User: A lone tyrosine, the only aromatic residue of this site, sits in a loop beyond a helical stretch of leucines and acidic residues. The target is a class I SAM-dependent methyltransferase from Actinomycetes, and the binder is a 74-residue minibinder.

Target: MDDSLAREIADLAALQRLAPIMSDYLPVTAQELRPAALAAVVDEILLGSRTVLVECGCGSSSVILARFLARRGFGHLLSIEHDERTAAFVASQLRREGLGRVARVVHAPLEVHPAALGTATWYAPQLVHDEVSDFVGRFGLVDLLLVDGPSLGDARYPALPVLRAVLAPGAAVLVDDADRPGEQAVLVRWAEEFSLRFRTTPRTSLATATAID

Starting binder: SPLIDKLAKTLTKLRQAILAQDAAGVRKYFNQARDTIDQMIAEAESDREGQTAKEILAVVRKLADIWLPQIDSR

Modelled complex:
Amino acid sequence: MDDSLAREIADLAALQRLAPIMSDYLPVTAQELRPAALAAVVDEILLGSRTVLVECGCGSSSVILARFLARRGFGHLLSIEHDERTAAFVASQLRREGLGRVARVVHAPLEVHPAALGTATWYAPQLVHDEVSDFVGRFGLVDLLLVDGPSLGDARYPALPVLRAVLAPGAAVLVDDADRPGEQAVLVRWAEEFSLRFRTTPRTSLATATAID
Amino acid sequence: SPLIDKLAKTLTKLRQAILAQDAAGVRKYFNQARDTIDQMIAEAESDREGQTAKEILAVVRKLADIWLPQIDSR
């Protein structure tokens, strides 16, 4: 089987399903979710009845998710992004579309982080703590965590140690780019440390688990 | 297979044209994908191979039907 062709077909099929929320031009931003991964996130929101979402990373897919939540009339998204230009674009687009009640972007520069492996960096600790605490205080515990940034090596590792305390029982943990060696290393560590079972769907490159409390 | 590799590359470009809202690109890469798939059907050595290629063509046609009107309506 040709994995490249199978992935392209899955992405094209997802674009068919996503078309109602992907109208109007949006730029391709760095580290975008593939259409098949984005559709899988939307499916989890619906099938798991998810309403309080945190995303590590952001881009045009964050705007599309916000459109989806607004159309359904439920749910809130907080996205954390280290790249100032990307964060500003997404924040501005959310304002222009009137999506600010549904979604918000926090620009959090990367810093050397106590939860990171070795001397690696992650989103600024105090800023993330303050913004996530405010978000959870307003809307409740997080029931879906989407990890699609940062994208260097095992840089995504801190997401779960940092955010675990605010996850609702049974929260979904979704990790993009699960076929990359750095993300695979992170998933192995999380599975062992937090007793999670990740399932990977090759066509989406998304790994998923349910948090157990 | 050279035809499978060619199709995969063409579908990547089709996806990129859709995301860029590029109607000319969507038409171009749809036509190239259709021509490649027609050749795959003609060269199929089994009914199963031919049917798989026809199913891929159906996906590609549906995409063009959905996306071109939305892009052109601007």
């Amino acid at each position: 089987m040709d994995d490249s062709l199978a992935r392209e077909i899955a992405d094209l099929a997802a674009l068919q399903r996503l078309a109602p929320i992907m109208s109007d031009y949006l730029p391709v931003t760095a580290q975008e979710l593939r259409p098949a991964a984005l559709a899988a996130v939307v499916d989890e929101i619906l099938l798991g009845s998810r309403t309080v979402l945190v995303e590590c990373g952001c881009g045009s897919s964050s705007v599309i998710l916000a459109r989806f939540l607004a159309r359904r009339g439920f749910g809130h998204l907080l996205s954390i992004e280290h790249d100032e230009r990307t964060a500003a674009f997404v924040a501005s687009q959310l304002r222009r579309e009137g999506l600010g009640r549904v979604a918000r972007v926090v620009h959090a520069p990367l810093e050397v982080h106590p939860a990171a492996l070795g001397t690696a960096t992650w989103y600024a600790p105090q800023l993330v703590h303050d913004e996530v605490s405010d978000f959870v205080g307003r809307f409740g515990l997080v029931d879906l965590l989407l990890v699609d940034g940062p994208s260097l090596g095992d840089a995504r590792y801190p997401a779960l140690p940092v955010l675990r305390a605010v996850l609702a029982p049974g929260a979904a943990v979704l990790v993009d780019d699960a076929d990359r060696p750095g993300e695979q290393a992170v998933l192995v560590r999380w599975a062992e440390e937090f007793s999670l079972r990740f399932r990977t769907t090759p066509r989406t490159s998304l790994a998923t688990a349910t948090a157990i409390d | 297979s050279p035809l499978i590799d060619k199709l995969a590359k063409t579908l990547t470009k089709l996806r990129q044209a859709i995301l860029a809202q590029d109607a000319a690109g969507v038409r171009k890469y749809f036509n190239q994908a259709r021509d490649t798939i027609d050749q795959m059907i003609a060269e199929a050595e089994s009914d199963r191979e031919g049917q798989t290629a026809k199913e891929i063509l159906a996906v590609v046609r549906k995409l063009a039907d959905i996306w071109l009107p939305q892009i052109d309506s601007r």

How are its variants compared?

Advisor: Each trial makes one or more substitutions in the reference, the best binder so far. All structures and effects on binding come from computed models, and none is measured.

User: What does R15Y do in the binder's first helix?

Advisor: It is predicted to be very harmful. R15 forms salt bridges with target E8 and D11 and rests against target P35, whereas the tyrosine variant cannot be placed reliably. This acidic patch probably needs a positive charge, which tyrosine lacks.

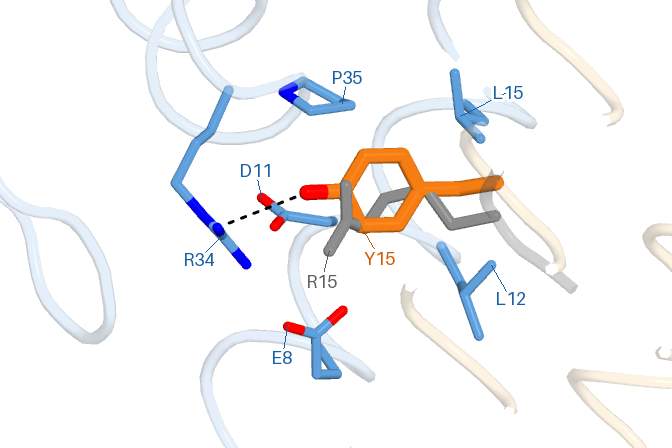
R15Y near target E8, D11 and P35, with the old side chain gray, the new one orange and target residues blue. These views use one predicted model apiece and draw its polar contacts as dashes; the text follows the consensus of the predictions, so the two can differ.

User: And L63W, in the third helix?

Advisor: The calculation strongly disfavors it. L63 nestles against target L12, L15 and Q16, and with tryptophan no convincing complex emerges. The double ring may be too large for that space.

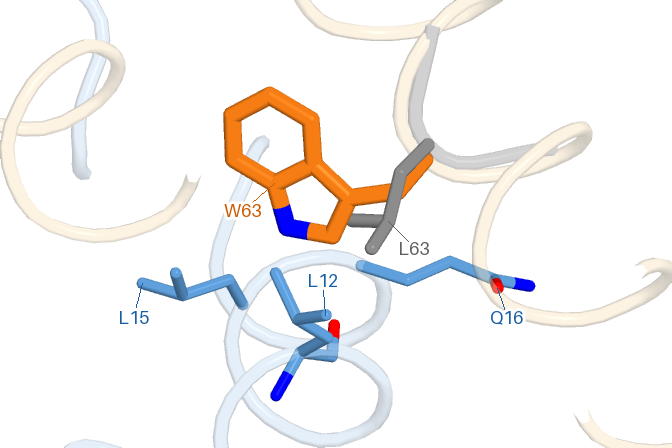
L63W beside target L12, L15 and Q16.

User: What about L19F/V59D, in the first and third helices?

Advisor: The pair is predicted to be deleterious, so the start remains the reference. L19 only grazes target L15, M22 and the following loop, and V59 skims target L12 and A13. The variant's placement is uncertain. Either a bulkier ring or a charge beside nonpolar residues could be responsible.

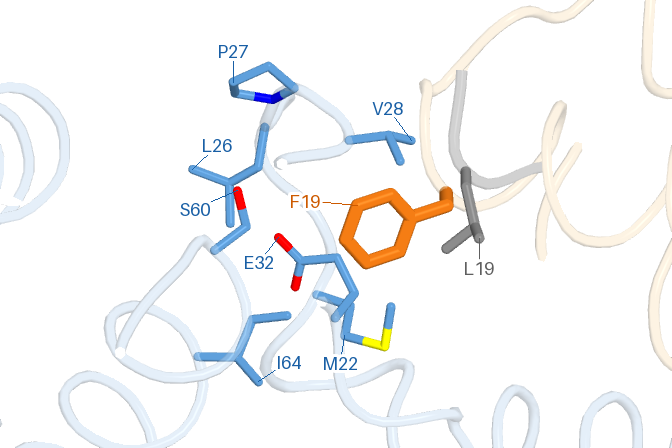
L19F with nearby target residues, including M22, L26 and V28.

User: How does T12H fare in the first helix?

Advisor: It is predicted to be helpful and joins the reference. Threonine hydrogen-bonds to target E8; histidine keeps that bond and also lies against the glutamate. The added surface contact may explain the gain.

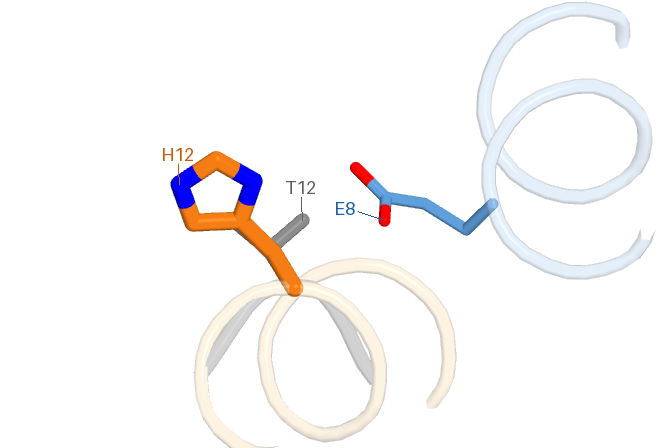
T12H next to target E8.

User: What happens with L63T?

Advisor: This substitution is strongly favored by the calculation and is carried forward. Leucine offers only packing, while threonine still touches target L12 and Q16 and hydrogen-bonds to both, reaching L12 at its backbone. Elsewhere, binder L14 meets target L12 and binder V59 meets target A13, although binder R15 leaves target L15 and nears the like charge of target R34. A small polar side chain plausibly lets the helices sit closer, which would also fit the tryptophan result.

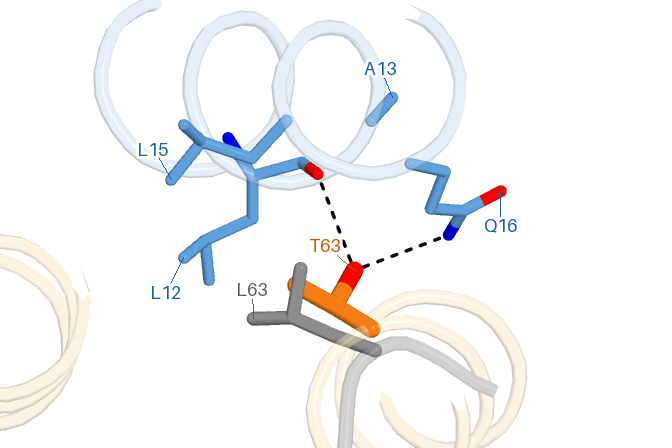
L63T among target L12, A13, L15 and Q16.

User: And H12S/A20E, both in the first helix?

Advisor: Together they are predicted to be highly deleterious. Serine gives up histidine's bond and packing with target E8. A20 lies at the fringe of target Y25 and V28, and glutamate there only brushes Y25. The lost contact or the added charge near an acidic site could matter, but this trial cannot separate them.

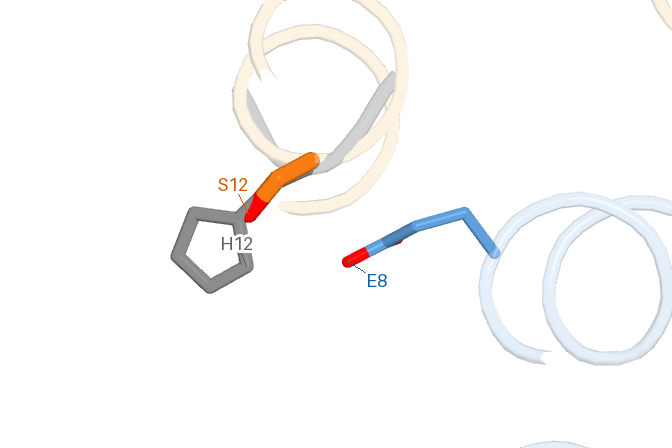
H12S beside target E8.

User: What about V59R/R74A, in the third helix and at the binder's tail?

Advisor: The pair is predicted to be neutral, and the reference stands. Position 59 keeps its backbone hydrogen bond to target Q16 but stops touching target A13. Position 74 loses its contact with target Y25, and binder W67 parts from target S23. Those contacts appear dispensable, unless the substitutions offset each other.

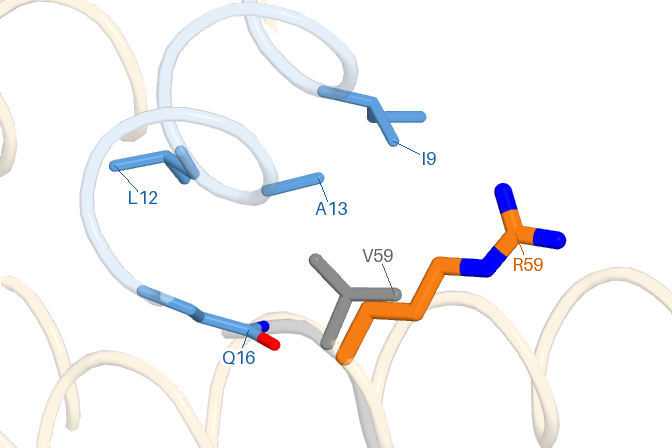
V59R with target I9, L12, A13 and Q16.

User: How about K62F/W67A in the third helix?

Advisor: That is predicted to be very harmful. Phenylalanine leans on target Q16 just as lysine does. Alanine, however, loses tryptophan's hydrogen bond to the target L15 backbone and its packing across target L15, A19, M22 and S23. Removing that broad ring is the likelier cause, though it is not tested alone.

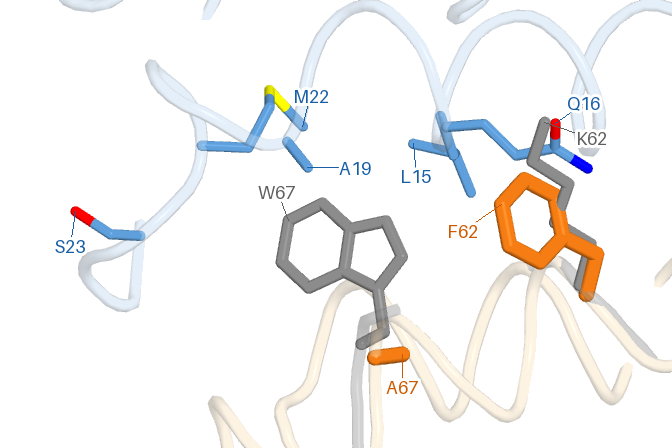
K62F/W67A facing target L15, Q16, A19, M22 and S23.

User: What does Q21L do in the loop after the first helix?

Advisor: It is predicted to be harmless, but is not adopted. Glutamine hydrogen-bonds to the target S23 backbone and touches target Y25, the lone tyrosine. Leucine drops the bond and lies against target D24 and Y25, apparently an even trade.

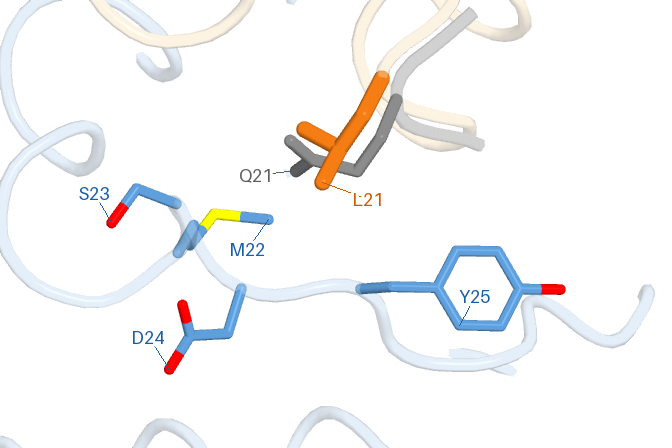
Q21L alongside target M22, S23, D24 and Y25.

User: And V60A in the third helix?

Advisor: The calculation disfavors it. Valine and alanine both scarcely reach target L12, so the contacts do not explain the loss. Valine might instead support the binder's own fold.

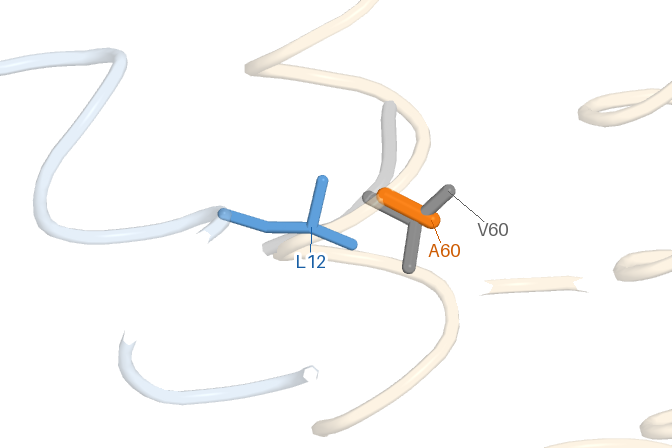
V60A near target L12.

User: What is the effect of T63G?

Advisor: It is predicted to be deleterious, so threonine stays. Glycine loses both hydrogen bonds and retains only a faint contact with target Q16. Binder V59 gains contact with target L12 as binder L11 loses it, and binder Q21 and W67 lose their bonds to the target backbone. Small size alone seems insufficient: threonine's hydroxyl probably matters, and glycine may also loosen the helix.

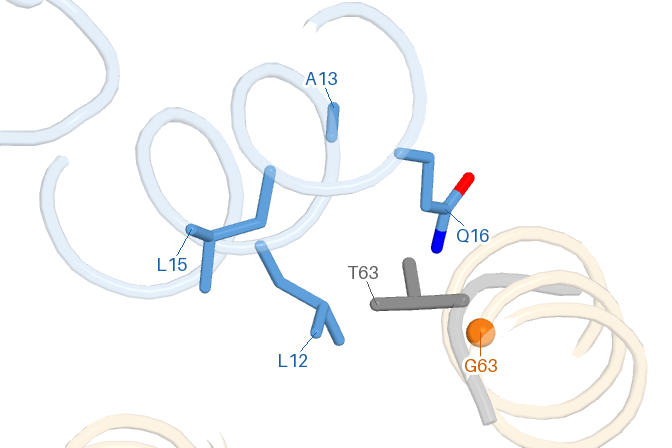
T63G with target L12, A13, L15 and Q16.

User: How does I4E/Q21H fare, at the start of the first helix and in the loop after it?

Advisor: The pair is predicted to be highly beneficial and gives the new reference. I4 rests on target D2 and L5; glutamate keeps the L5 contact and hydrogen-bonds to the D2 backbone. Histidine gives up glutamine's bond to target S23 but spreads across target S23, D24 and Y25. Binder I56 also gains contact with target M1. The fit may improve at both ends of the site, but neither substitution can be credited alone.

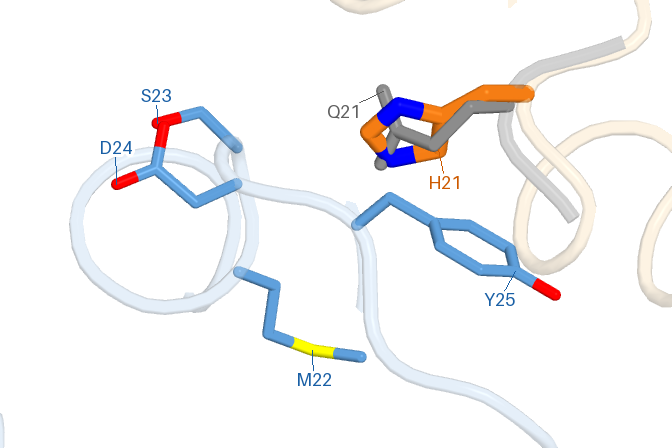
Q21H beside target M22, S23, D24 and Y25.

User: What about H12G?

Advisor: It is predicted to be neutral, and the reference keeps histidine. Glycine loses the bond and packing with target E8, while binder A8 picks up target S4. Histidine therefore looks dispensable in this background. That casts suspicion on A20E in the earlier pair, although the reference has changed since.

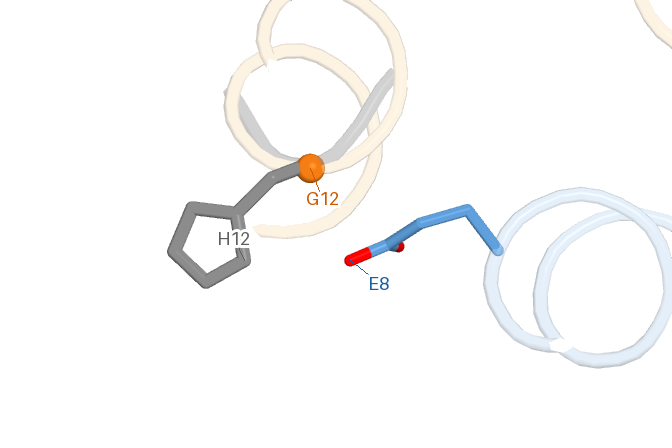
H12G next to target E8.

User: And R74Q at the tail?

Advisor: The calculation neither favors nor disfavors it, so arginine stays. In this reference R74 has no lasting contact with the target, while glutamine hydrogen-bonds to the target S23 backbone. A bond from a mobile chain end may be worth little.

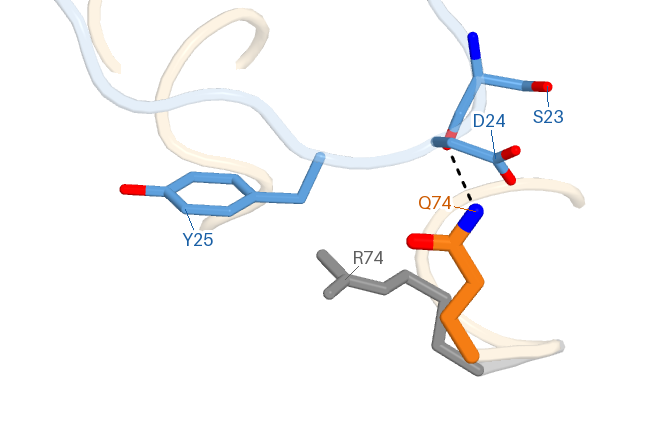
R74Q near target S23, D24 and Y25.

User: What does D5P do early in the first helix?

Advisor: It is predicted to be harmless, leaving the reference unchanged. D5 sits near the like charge of target D2, which proline hardly contacts. Binder E4 gains packing with target D2, and binder A8 with target S4. Proline is often tolerated near a helix's start, and any relief from repulsion may be small or offset.

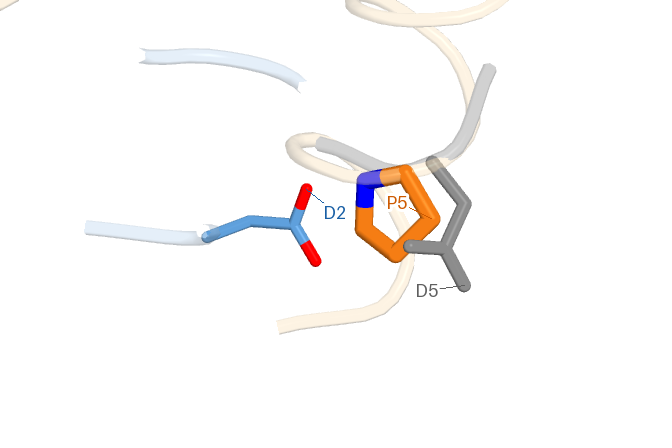
D5P beside target D2.

User: How about G50R in the third helix?

Advisor: It is predicted to be neutral and is not kept. Neither residue makes a stable contact with the target, presumably because the position lies outside the interface.

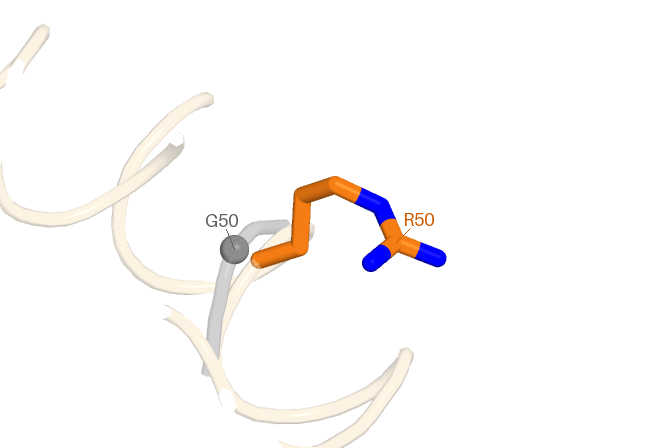
G50R, with no target residue close enough to be drawn.

User: Which design ranks best overall?

Advisor: The binder carrying I4E/T12H/Q21H/L63T, which the calculation strongly favors over the start and whose interface is modelled with confidence.

Its sequence: SPLEDKLAKTLHKLRQAILAHDAAGVRKYFNQARDTIDQMIAEAESDREGQTAKEILAVVRKTADIWLPQIDSR

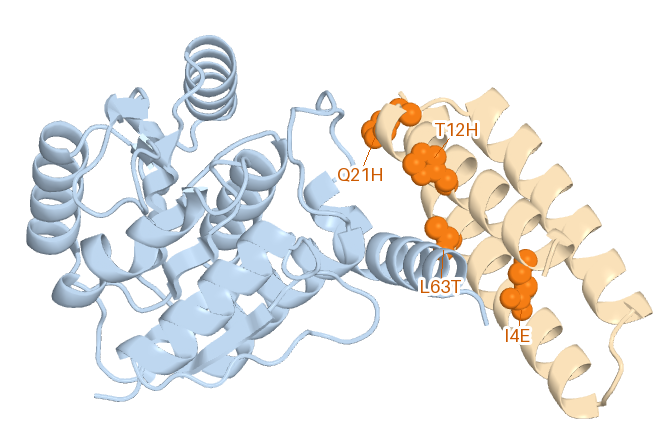
The whole complex, with the target pale blue, the binder pale orange and the side chains that differ from the start as orange spheres.

User: What does this target want from a binder?

Advisor: The predictions favor nonpolar cover for target L5, I9, L12 and L15, supplied by binder L7, A8, L11, L14, I18 and I56. Three binder positions appear central. Position 15 suits a positive side chain paired with target E8 and D11. Position 63 suits a compact hydrogen-bonding one against target L12 and Q16. Position 67 probably needs a large ring that covers target A19 and M22 while bonding to the target L15 backbone.

At the edges, the predictions favor binder E4 and H21 together, one reaching the target's N-terminal backbone and the other its tyrosine loop. Binder H12 is favored over threonine, though replaceable by glycine later, and positions 5, 50 and 74 tolerate the substitutions tried.

They argue against tyrosine at binder position 15, tryptophan or glycine at 63, and alanine at 60. L19F/V59D, H12S/A20E and K62F/W67A are disfavored as pairs, with each member's share unresolved.